The surface that this antibody Fv covers on its target, a DUF4440 domain-containing protein from Actinomycetes, takes in one face of a helix and the neighboring strands and loops. It presents a mixture of aromatic, polar and charged side chains.

Target sequence: MADEAGAHPESQGRDHESDHARLTAAAADWAAAIVSDDSERIARFMADDWVMVSATGVSSREQFLSYVRSGDLTHSAMDLVGPPRIRVYGDTAVFTGRVTNTAHYRGSRFDADEWTTDVFMRRDGRWLCVLSHITAAAPD

Starting Fv: VH: QVQLVQSGAEVKKPGASVKVSCKASGYISTEDFIHWVRQAPGQGLEWMGYIGLADGVTKYNEKFRGKATMTSDTSASTAYMELSSLRSDDTAVYYCARQQPLPSGGDYWGQGTTVTVSS VL: DIVMTQSPSTLSASVGDRVTITCKASQDVDILLAWYQQKPGKAPKLLISDASKLQSGVPSRFSGSGSGTEFTLTISSLQPDDFATYFCQQSYSSVDTFGQGTKLEIK

In silico complex, binder last:
């Protein structure tokens, strides 16, 4: 009889706290990568089938990265405003935050203030973003 | 719907100048770009440059630097292209086209403005 | 400037045919390539952006593929409305350039 108190009711609470911390770090590191304009570094946070949904439609991982590689699209700032809302559902997580950024596209400056939802999936012990959804924040 | 309406056909003598207008209506954003493209008789399309509507930033095909000057009046939703020192080989149809930052490409085009340069 | 070379320059085909038009870039343009259709006396019409993204309102018989230096526009079953001139355009470099055009004619 293995009555050893080795029952680990599984640190689900600890796993969720660890997941929240890992997701928060991934989002921050991804934002830093975007500001670095390093397409290979940016790509490490994105699943192969990642898409972005915005007012203009659905953009693919390859589309986004191609604009970075060409130098057409750069970012000089990307900041999370306030605490994010994080929900973890097993190997899927939803990370929602208000994000401001400064981008340049083809020489023109664009400042954005957006509500952003990133859907992450755990793959090989890492959280990778599979979907980003962006909507403009309402003006005050 | 976005609509781009260009000014009417022009007949000019060599050495003159012409200013073509492109007025946008509908869902046009200050984030959009207006491109200018020319097509000489029987020829293909030739990209001339663009102007960003948010800030008036321009990019020219070097072939047309000094020949073409692109400006905009954001309050009138109108882009302009002025051609100077006209020559007979400037005879062409000149198009304006709207580009959104994503995806790339001119998704709405003006009807074209024919500029004829003859003595 | 990046030179865009289309082939063939003229293509004769019949209604119902599958046709393929090729665009080659003199250097890598990633996926930043668009396809346009132009009919006589009309402005160009955007069909495909970013190599493969079909524009709204464009029939699904049109498709685009490729990356880097070689790109293809395909019409899966040619319709009477498809007889026109087709242009590719790269937007990777600081100077956007068009291919010389491919005229698609009735056989």
């Amino acid at each position: 009889m293995a009555d050893e108190a080795g029952a680990h009711p599984e640190s689900q609470g600890r796993d969720h706290e660890s997941d929240h911390a890992r997701l928060t770090a991934a989002a921050a590191d991804w934002a830093a990568a975007i500001v670095s304009d390093d397409s290979e570094r940016i790509a490490r946070f994105m699943a192969d089938d990642w898409v972005m949904v915005s007012a203009t439609g659905v953009s693919s991982r390859e589309q986004f990265l191609s604009y970075v590689r060409s130098g057409d699209l750069t970012h000089s700032a990307m900041d999370l405003v306030g605490p994010p809302r994080i929900r973890v559902y097993g190997d899927t997580a939803v990370f929602t935050g208000r994000v401001t950024n400064t981008a340049h596209y083809r020489g023109s400056r664009f400042d954005a203030d957006e509500w952003t939802t990133d859907v992450f999936m755990r793959r090989d012990g890492r959280w990778l973003c599979v979907l980003s959804h962006i909507t403009a924040a309402a003006p005050d | 719907q976005v609509q781009l309406v260009q000014s009417g056909a022009e007949v000019k003598k060599p050495g003159a100048s012409v200013k073509v207008s492109c007025k946008a209506s509908g869902y046009i954003s200050t984030e959009d770009f207006i491109h200018w493209v020319r097509q000489a008789p029987g020829q293909g399309l030739e990209w001339m440059g663009y102007i960003g509507l948010a800030d008036g930033v321009t990019k020219y095909n070097e072939k047309f630097r000094g020949k073409a000057t692109m400006t905009s009046d954001t309050s009138a939703s109108t882009a302009y292209m002025e051609l100077s020192s006209l020559r007979s080989d400037d005879t062409a149809v000149y198009y304006c086209a709207r580009q959104q930052p994503l995806p790339s490409g001119g998704d709405y085009w003006g009807q074209g403005t024919t500029v004829t340069v003859s003595s | 400037d990046i030179v865009m070379t289309q082939s063939p320059s003229t293509l004769s085909a019949s209604v119902g045919d599958r046709v393929t038009i090729t665009c080659k870039a003199s250097q890598d343009v990633d996926i930043l390539l668009a396809w346009y259709q132009q009919k006589p006396g009309k402005a160009p019409k955007l069909l495909i952006s970013d190599a493969s993204k079909l524009q709204s309102g464009v029939p699904s018989r049109f498709s685009g593929s490729g990356s880097g230096t070689e790109f293809t526009l395909t019409i899966s079953s040619l319709q009477p409305d498809d007889f026109a001139t087709y242009f590719c355009q790269q937007s990777y470099s600081s100077v956007d350039t068009f291919g010389q055009g491919t005229k698609l004619e009735i056989k």

Residues are numbered sequentially along each chain, not by an antibody scheme. All structures are computed, and each effect comes from comparing modelled interfaces, not from measurement.

## Design 1: heavy-chain 99

Heavy-chain p.Gln99Glu is predicted to strengthen binding greatly. In CDR-H3, the glutamine hydrogen-bonds to target Tyr105, whereas the glutamate lies against target Arg106 and forms a salt bridge with it. The two side chains are nearly the same size, so pairing opposite charges is the likely source of the gain. This design becomes the current lead.

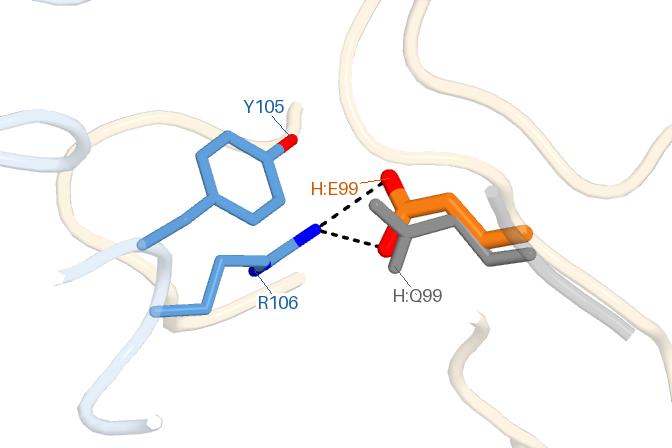
Heavy-chain p.Gln99Glu beside target Tyr105 and Arg106, with the old side chain gray, the new one orange and target residues blue. Dashes in these pictures mark polar contacts in a single prediction; the text counts only contacts that most of the models share.

## Design 2: light-chain 92 and 94

Light-chain p.Tyr92Thr/p.Ser94Thr brings a predicted loss against the current lead. In CDR-L3, Tyr92 rests on target Ser70, while Ser94 touches target Arg106 and hydrogen-bonds to target Asp72 through both backbone and side chain. The first threonine only grazes the target and the second makes no lasting contact, so either could be responsible.

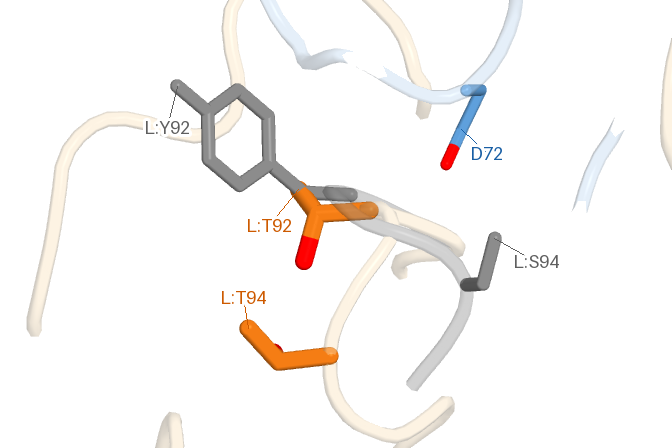
Light-chain p.Tyr92Thr/p.Ser94Thr near target Asp72, with the old binder overlaid on the new pose.

## Design 3: light-chain 94

With light-chain p.Ser94Asp, predicted affinity decreases. The aspartate gives up the serine's hydrogen bonds to target Asp72 and merely brushes target Arg106, and neighboring light-chain Ser93 loses its bonds too. A carboxylate is probably a poor replacement for a hydroxyl that faces another acid.

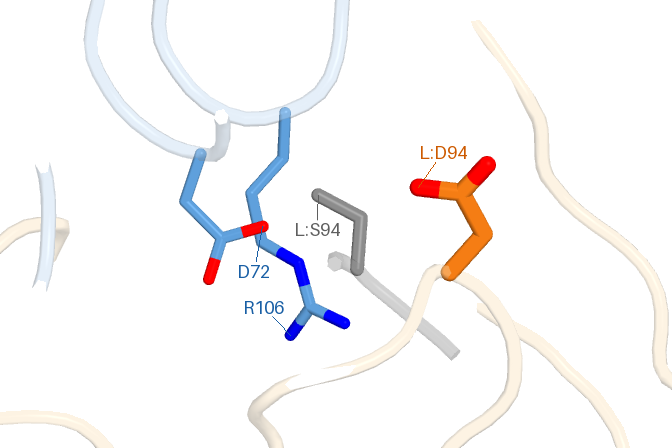
Light-chain p.Ser94Asp with target Asp72 and Arg106.

## Design 4: heavy-chain 27

Heavy-chain p.Tyr27His is disfavored by the calculation. Neither ring makes a steady contact with the target from this CDR-H1 position. Heavy-chain Asp55 and light-chain Ser93 lose hydrogen bonds elsewhere, but no direct contact explains the result.

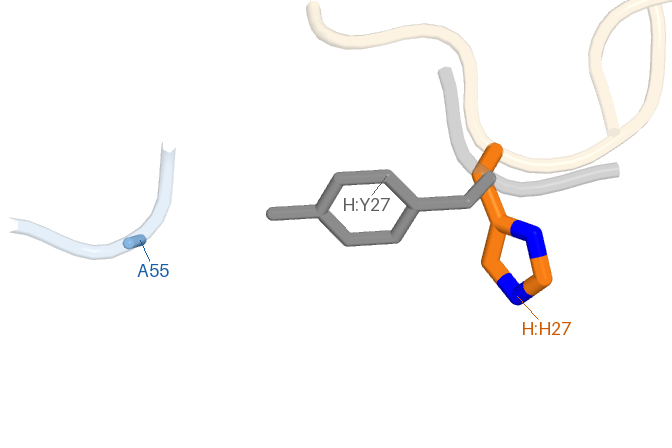
Heavy-chain p.Tyr27His, shown with target Ala55.

## Design 5: heavy-chain 104

Heavy-chain p.Ser104Leu is predicted to destabilize the complex. This CDR-H3 serine bonds to target Tyr67 through its backbone and its hydroxyl. Leucine keeps only the backbone bond while extending its packing to target Tyr105 and Arg106. The added bulk may disturb the polar contacts around it.

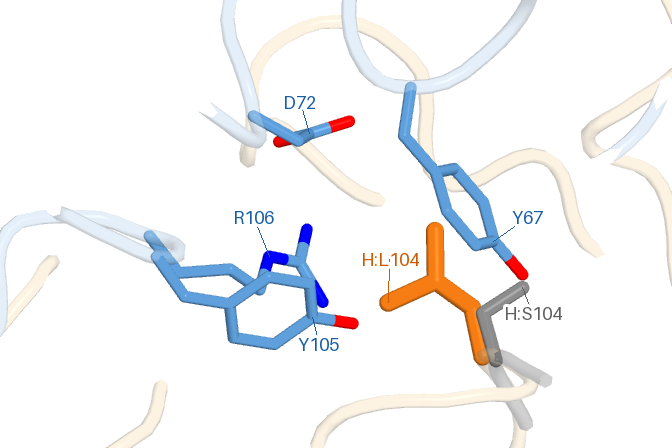
Heavy-chain p.Ser104Leu among target Tyr67, Asp72, Tyr105 and Arg106.

## Design 6: light-chain 30

Light-chain p.Asp30Ser is predicted to weaken binding. The CDR-L1 aspartate forms a salt bridge with Arg69 on the target helix. Serine instead hydrogen-bonds to target Glu62, Ser66 and Arg69, which apparently does not make up for the lost charge pair.

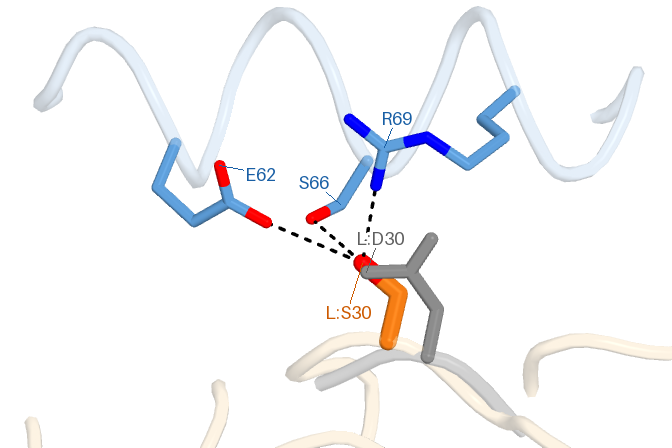
Light-chain p.Asp30Ser facing target Glu62, Ser66 and Arg69.

## Design 7: heavy-chain 50

Heavy-chain p.Tyr50Glu gives a predicted loss. The CDR-H2 tyrosine lies against target Arg106 and bonds to its backbone. Glutamate trades that bond for a salt bridge, and CDR-L3 loses hydrogen bonds to target Ser70 and Asp72. With heavy-chain Glu99 and light-chain Asp96 already paired to the arginine, another acid may have little to add.

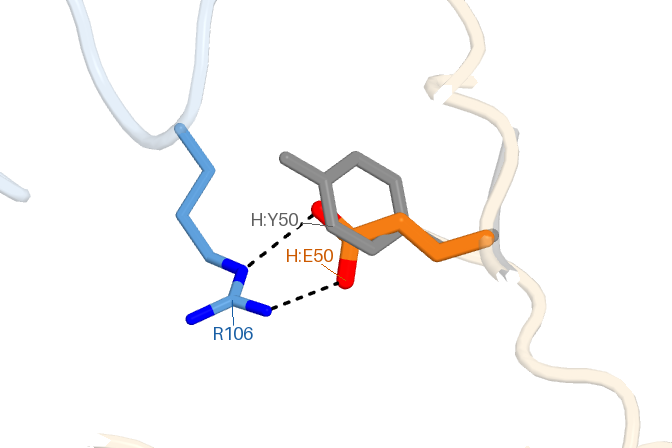
Heavy-chain p.Tyr50Glu next to target Arg106.

## Design 8: heavy-chain 35

After heavy-chain p.His35Gln, predicted affinity decreases. The histidine makes only glancing contact with target Arg106, and the glutamine holds none steadily. Light-chain Ser93 and Ser94 also lose bonds to the target, suggesting that the histidine supports the interface indirectly.

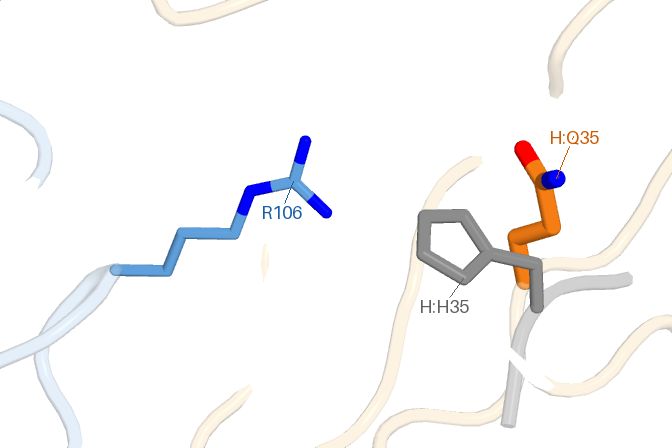
Heavy-chain p.His35Gln near target Arg106.

## Design 9: heavy-chain 33 and 50

Heavy-chain p.Phe33Asn/p.Tyr50Asn is predicted to weaken binding sharply. Phe33 of CDR-H1 spreads across target Tyr105, Arg106, Ser108 and Phe110, whereas its replacement offers just a hydrogen bond to that serine. At position 50, asparagine loses the bond to the backbone of target Arg106 and scarcely reaches the residue. Removing so much aromatic packing probably explains the large loss, although the two substitutions cannot be separated.

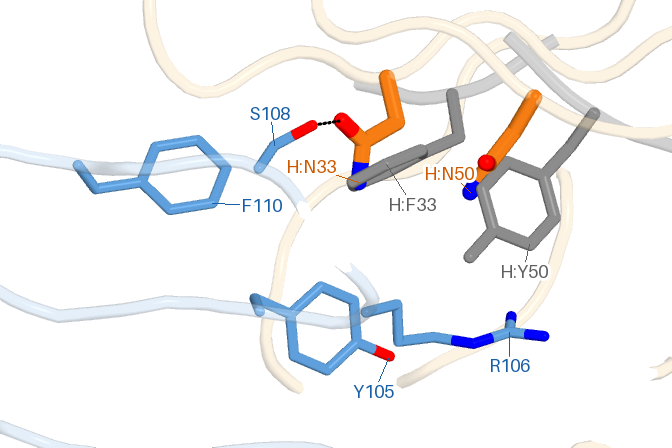
Heavy-chain p.Phe33Asn/p.Tyr50Asn with target Tyr105, Arg106, Ser108 and Phe110.

## Design 10: heavy-chain 28 and 103

Heavy-chain p.Ile28Leu/p.Pro103Lys is predicted to stabilize the complex. Position 28 in CDR-H1 has no lasting target contact before or after. In CDR-H3, proline only skims target Gln63 and Tyr67, while lysine makes a backbone hydrogen bond to that tyrosine. Adjacent heavy-chain Leu102 gains packing against target Leu73 and a backbone bond to target Tyr105.

Replacing proline frees a backbone amide and may let the loop settle more closely, though neither substitution is tested alone. Both are carried forward with Glu99 in the current lead.

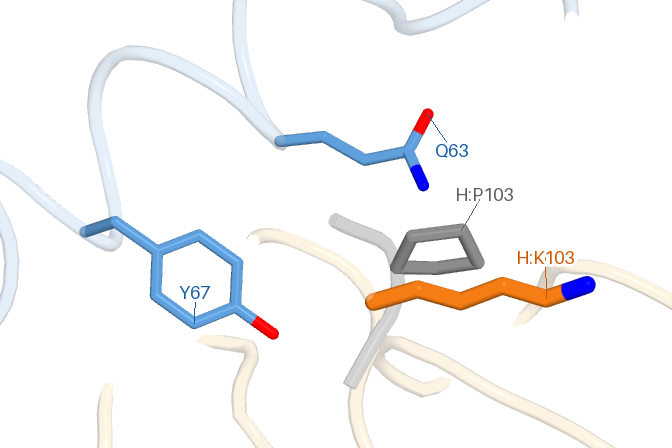
Heavy-chain p.Pro103Lys beside target Gln63 and Tyr67.

## Design 11: heavy-chain 101 and light-chain 30

The pair heavy-chain p.Pro101Val/light-chain p.Asp30Tyr is disfavored by the calculation. Valine rests on target Tyr105 as the proline does. The new tyrosine leans on target Arg69 but cannot keep the aspartate's salt bridge. This echoes design 6, although the valine may also contribute.

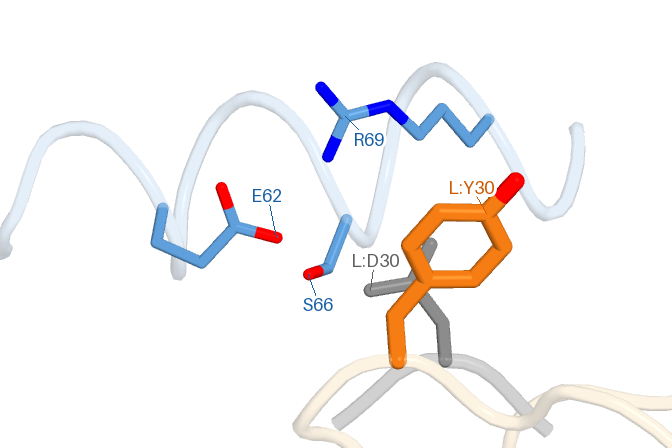
Light-chain p.Asp30Tyr with target Glu62, Ser66 and Arg69.

## Design 12: heavy-chain 102 and light-chain 92

Heavy-chain p.Leu102Arg/light-chain p.Tyr92Asp leaves predicted affinity about the same. Arginine reproduces the leucine's contacts with target Tyr67, Leu73 and Tyr105, plausibly helped by its long aliphatic stem. The aspartate gives up packing on target Ser70 and sits near the like charge of target Asp72. The effects may be small or may cancel, and neither substitution is kept.

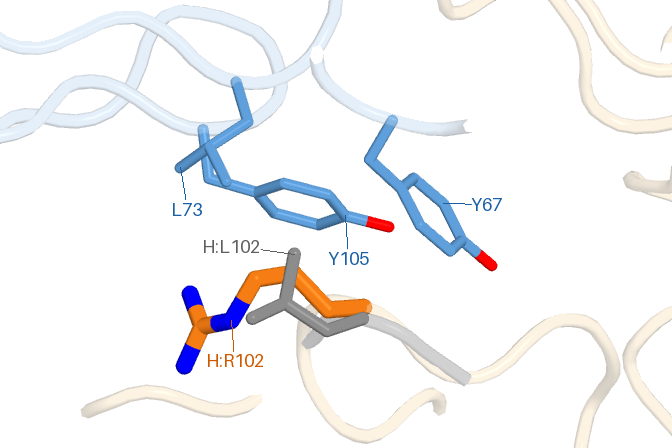
Heavy-chain p.Leu102Arg among target Tyr67, Leu73 and Tyr105.

## Design 13: heavy-chain 99

Heavy-chain p.Glu99Ile produces a large predicted loss. In the current lead, the glutamate hydrogen-bonds to target Tyr105 and forms a salt bridge with target Arg106, and an isoleucine side chain can do neither. The variant cannot be placed reliably on the target, so its contacts are unknown, but the result fits a preference here for an acid.

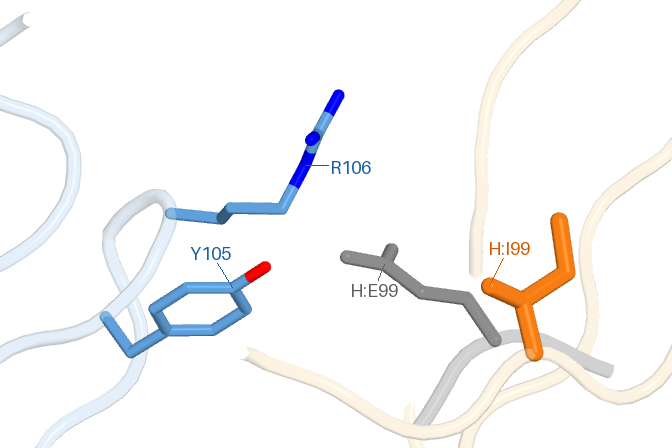
Heavy-chain p.Glu99Ile overlaid on the earlier design's pose, with target Tyr105 and Arg106.

## Design 14: heavy-chain 50 and light-chain 32

Together, heavy-chain p.Tyr50Arg/light-chain p.Leu32Asp are predicted to destabilize the complex. The arginine loses the tyrosine's bond to the backbone of target Arg106 and sets a positive charge beside that residue. In CDR-L1, leucine lies against target Ser66 and Tyr67; aspartate bonds to the former and still touches the latter, but comes close to target Asp72. Repulsion at either site could account for the loss.

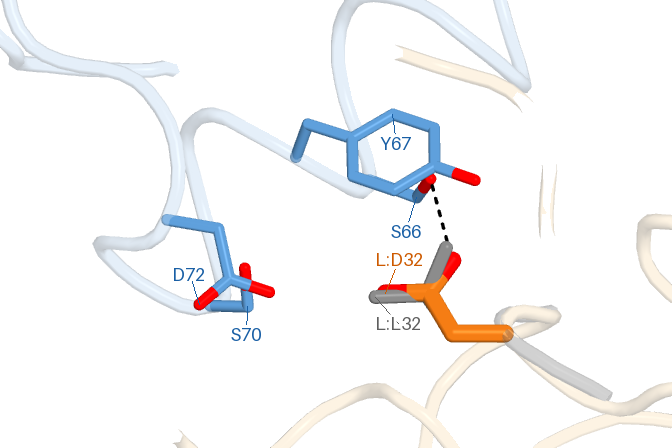
Light-chain p.Leu32Asp with target Ser66, Tyr67, Ser70 and Asp72.

## Design 15: light-chain 91

Light-chain p.Ser91Ala is essentially neutral in the calculation. Serine and alanine alike only graze target Asp72 and Arg106, so this CDR-L3 hydroxyl seems to contribute little. The current lead stays as it is.

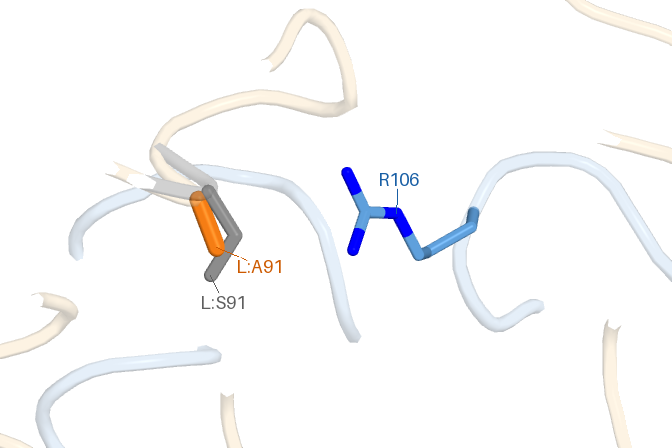
Light-chain p.Ser91Ala near target Arg106.

## What the target wants from a binder

The best of the series is design 10, which carries heavy-chain p.Ile28Leu/p.Gln99Glu/p.Pro103Lys and shows a large predicted gain over the starting Fv.

Its sequence: VH: QVQLVQSGAEVKKPGASVKVSCKASGYLSTEDFIHWVRQAPGQGLEWMGYIGLADGVTKYNEKFRGKATMTSDTSASTAYMELSSLRSDDTAVYYCAREQPLKSGGDYWGQGTTVTVSS VL: DIVMTQSPSTLSASVGDRVTITCKASQDVDILLAWYQQKPGKAPKLLISDASKLQSGVPSRFSGSGSGTEFTLTISSLQPDDFATYFCQQSYSSVDTFGQGTKLEIK

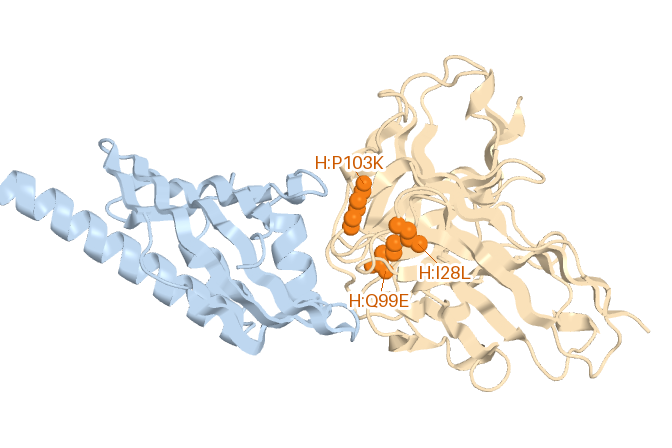
The whole final complex, with the target pale blue, the binder pale orange and the side chains that differ from the start as orange spheres.

The predictions favor a binder that surrounds target Arg106 with both charge and aromatic packing. Glutamate at heavy-chain 99 is the clearest preference, and light-chain Asp96 supplies a further salt bridge. Heavy-chain Phe33 and Tyr50 provide the rings, with the tyrosine also bonding to the target backbone.

Along the target helix and the loop after it, they favor an acid at light-chain 30 for target Arg69 and a serine at light-chain 94 for target Asp72. In CDR-H3, the preferred arrangement has a side chain with ample nonpolar surface at 102, a small polar one at 104 and, tentatively, a residue other than proline at 103 whose backbone can bond to target Tyr67.

The calculations argue against a nonpolar residue at heavy-chain 99, against removing the aromatic pair, and probably against like charges beside target Arg106 or Asp72, although an acid at light-chain 92 is tolerated in one pairing. They also favor keeping heavy-chain Tyr27 and His35, despite little or no direct contact. A new salt bridge, hydrogen bond or patch of packing need not raise predicted affinity when it displaces a contact that already suits the site.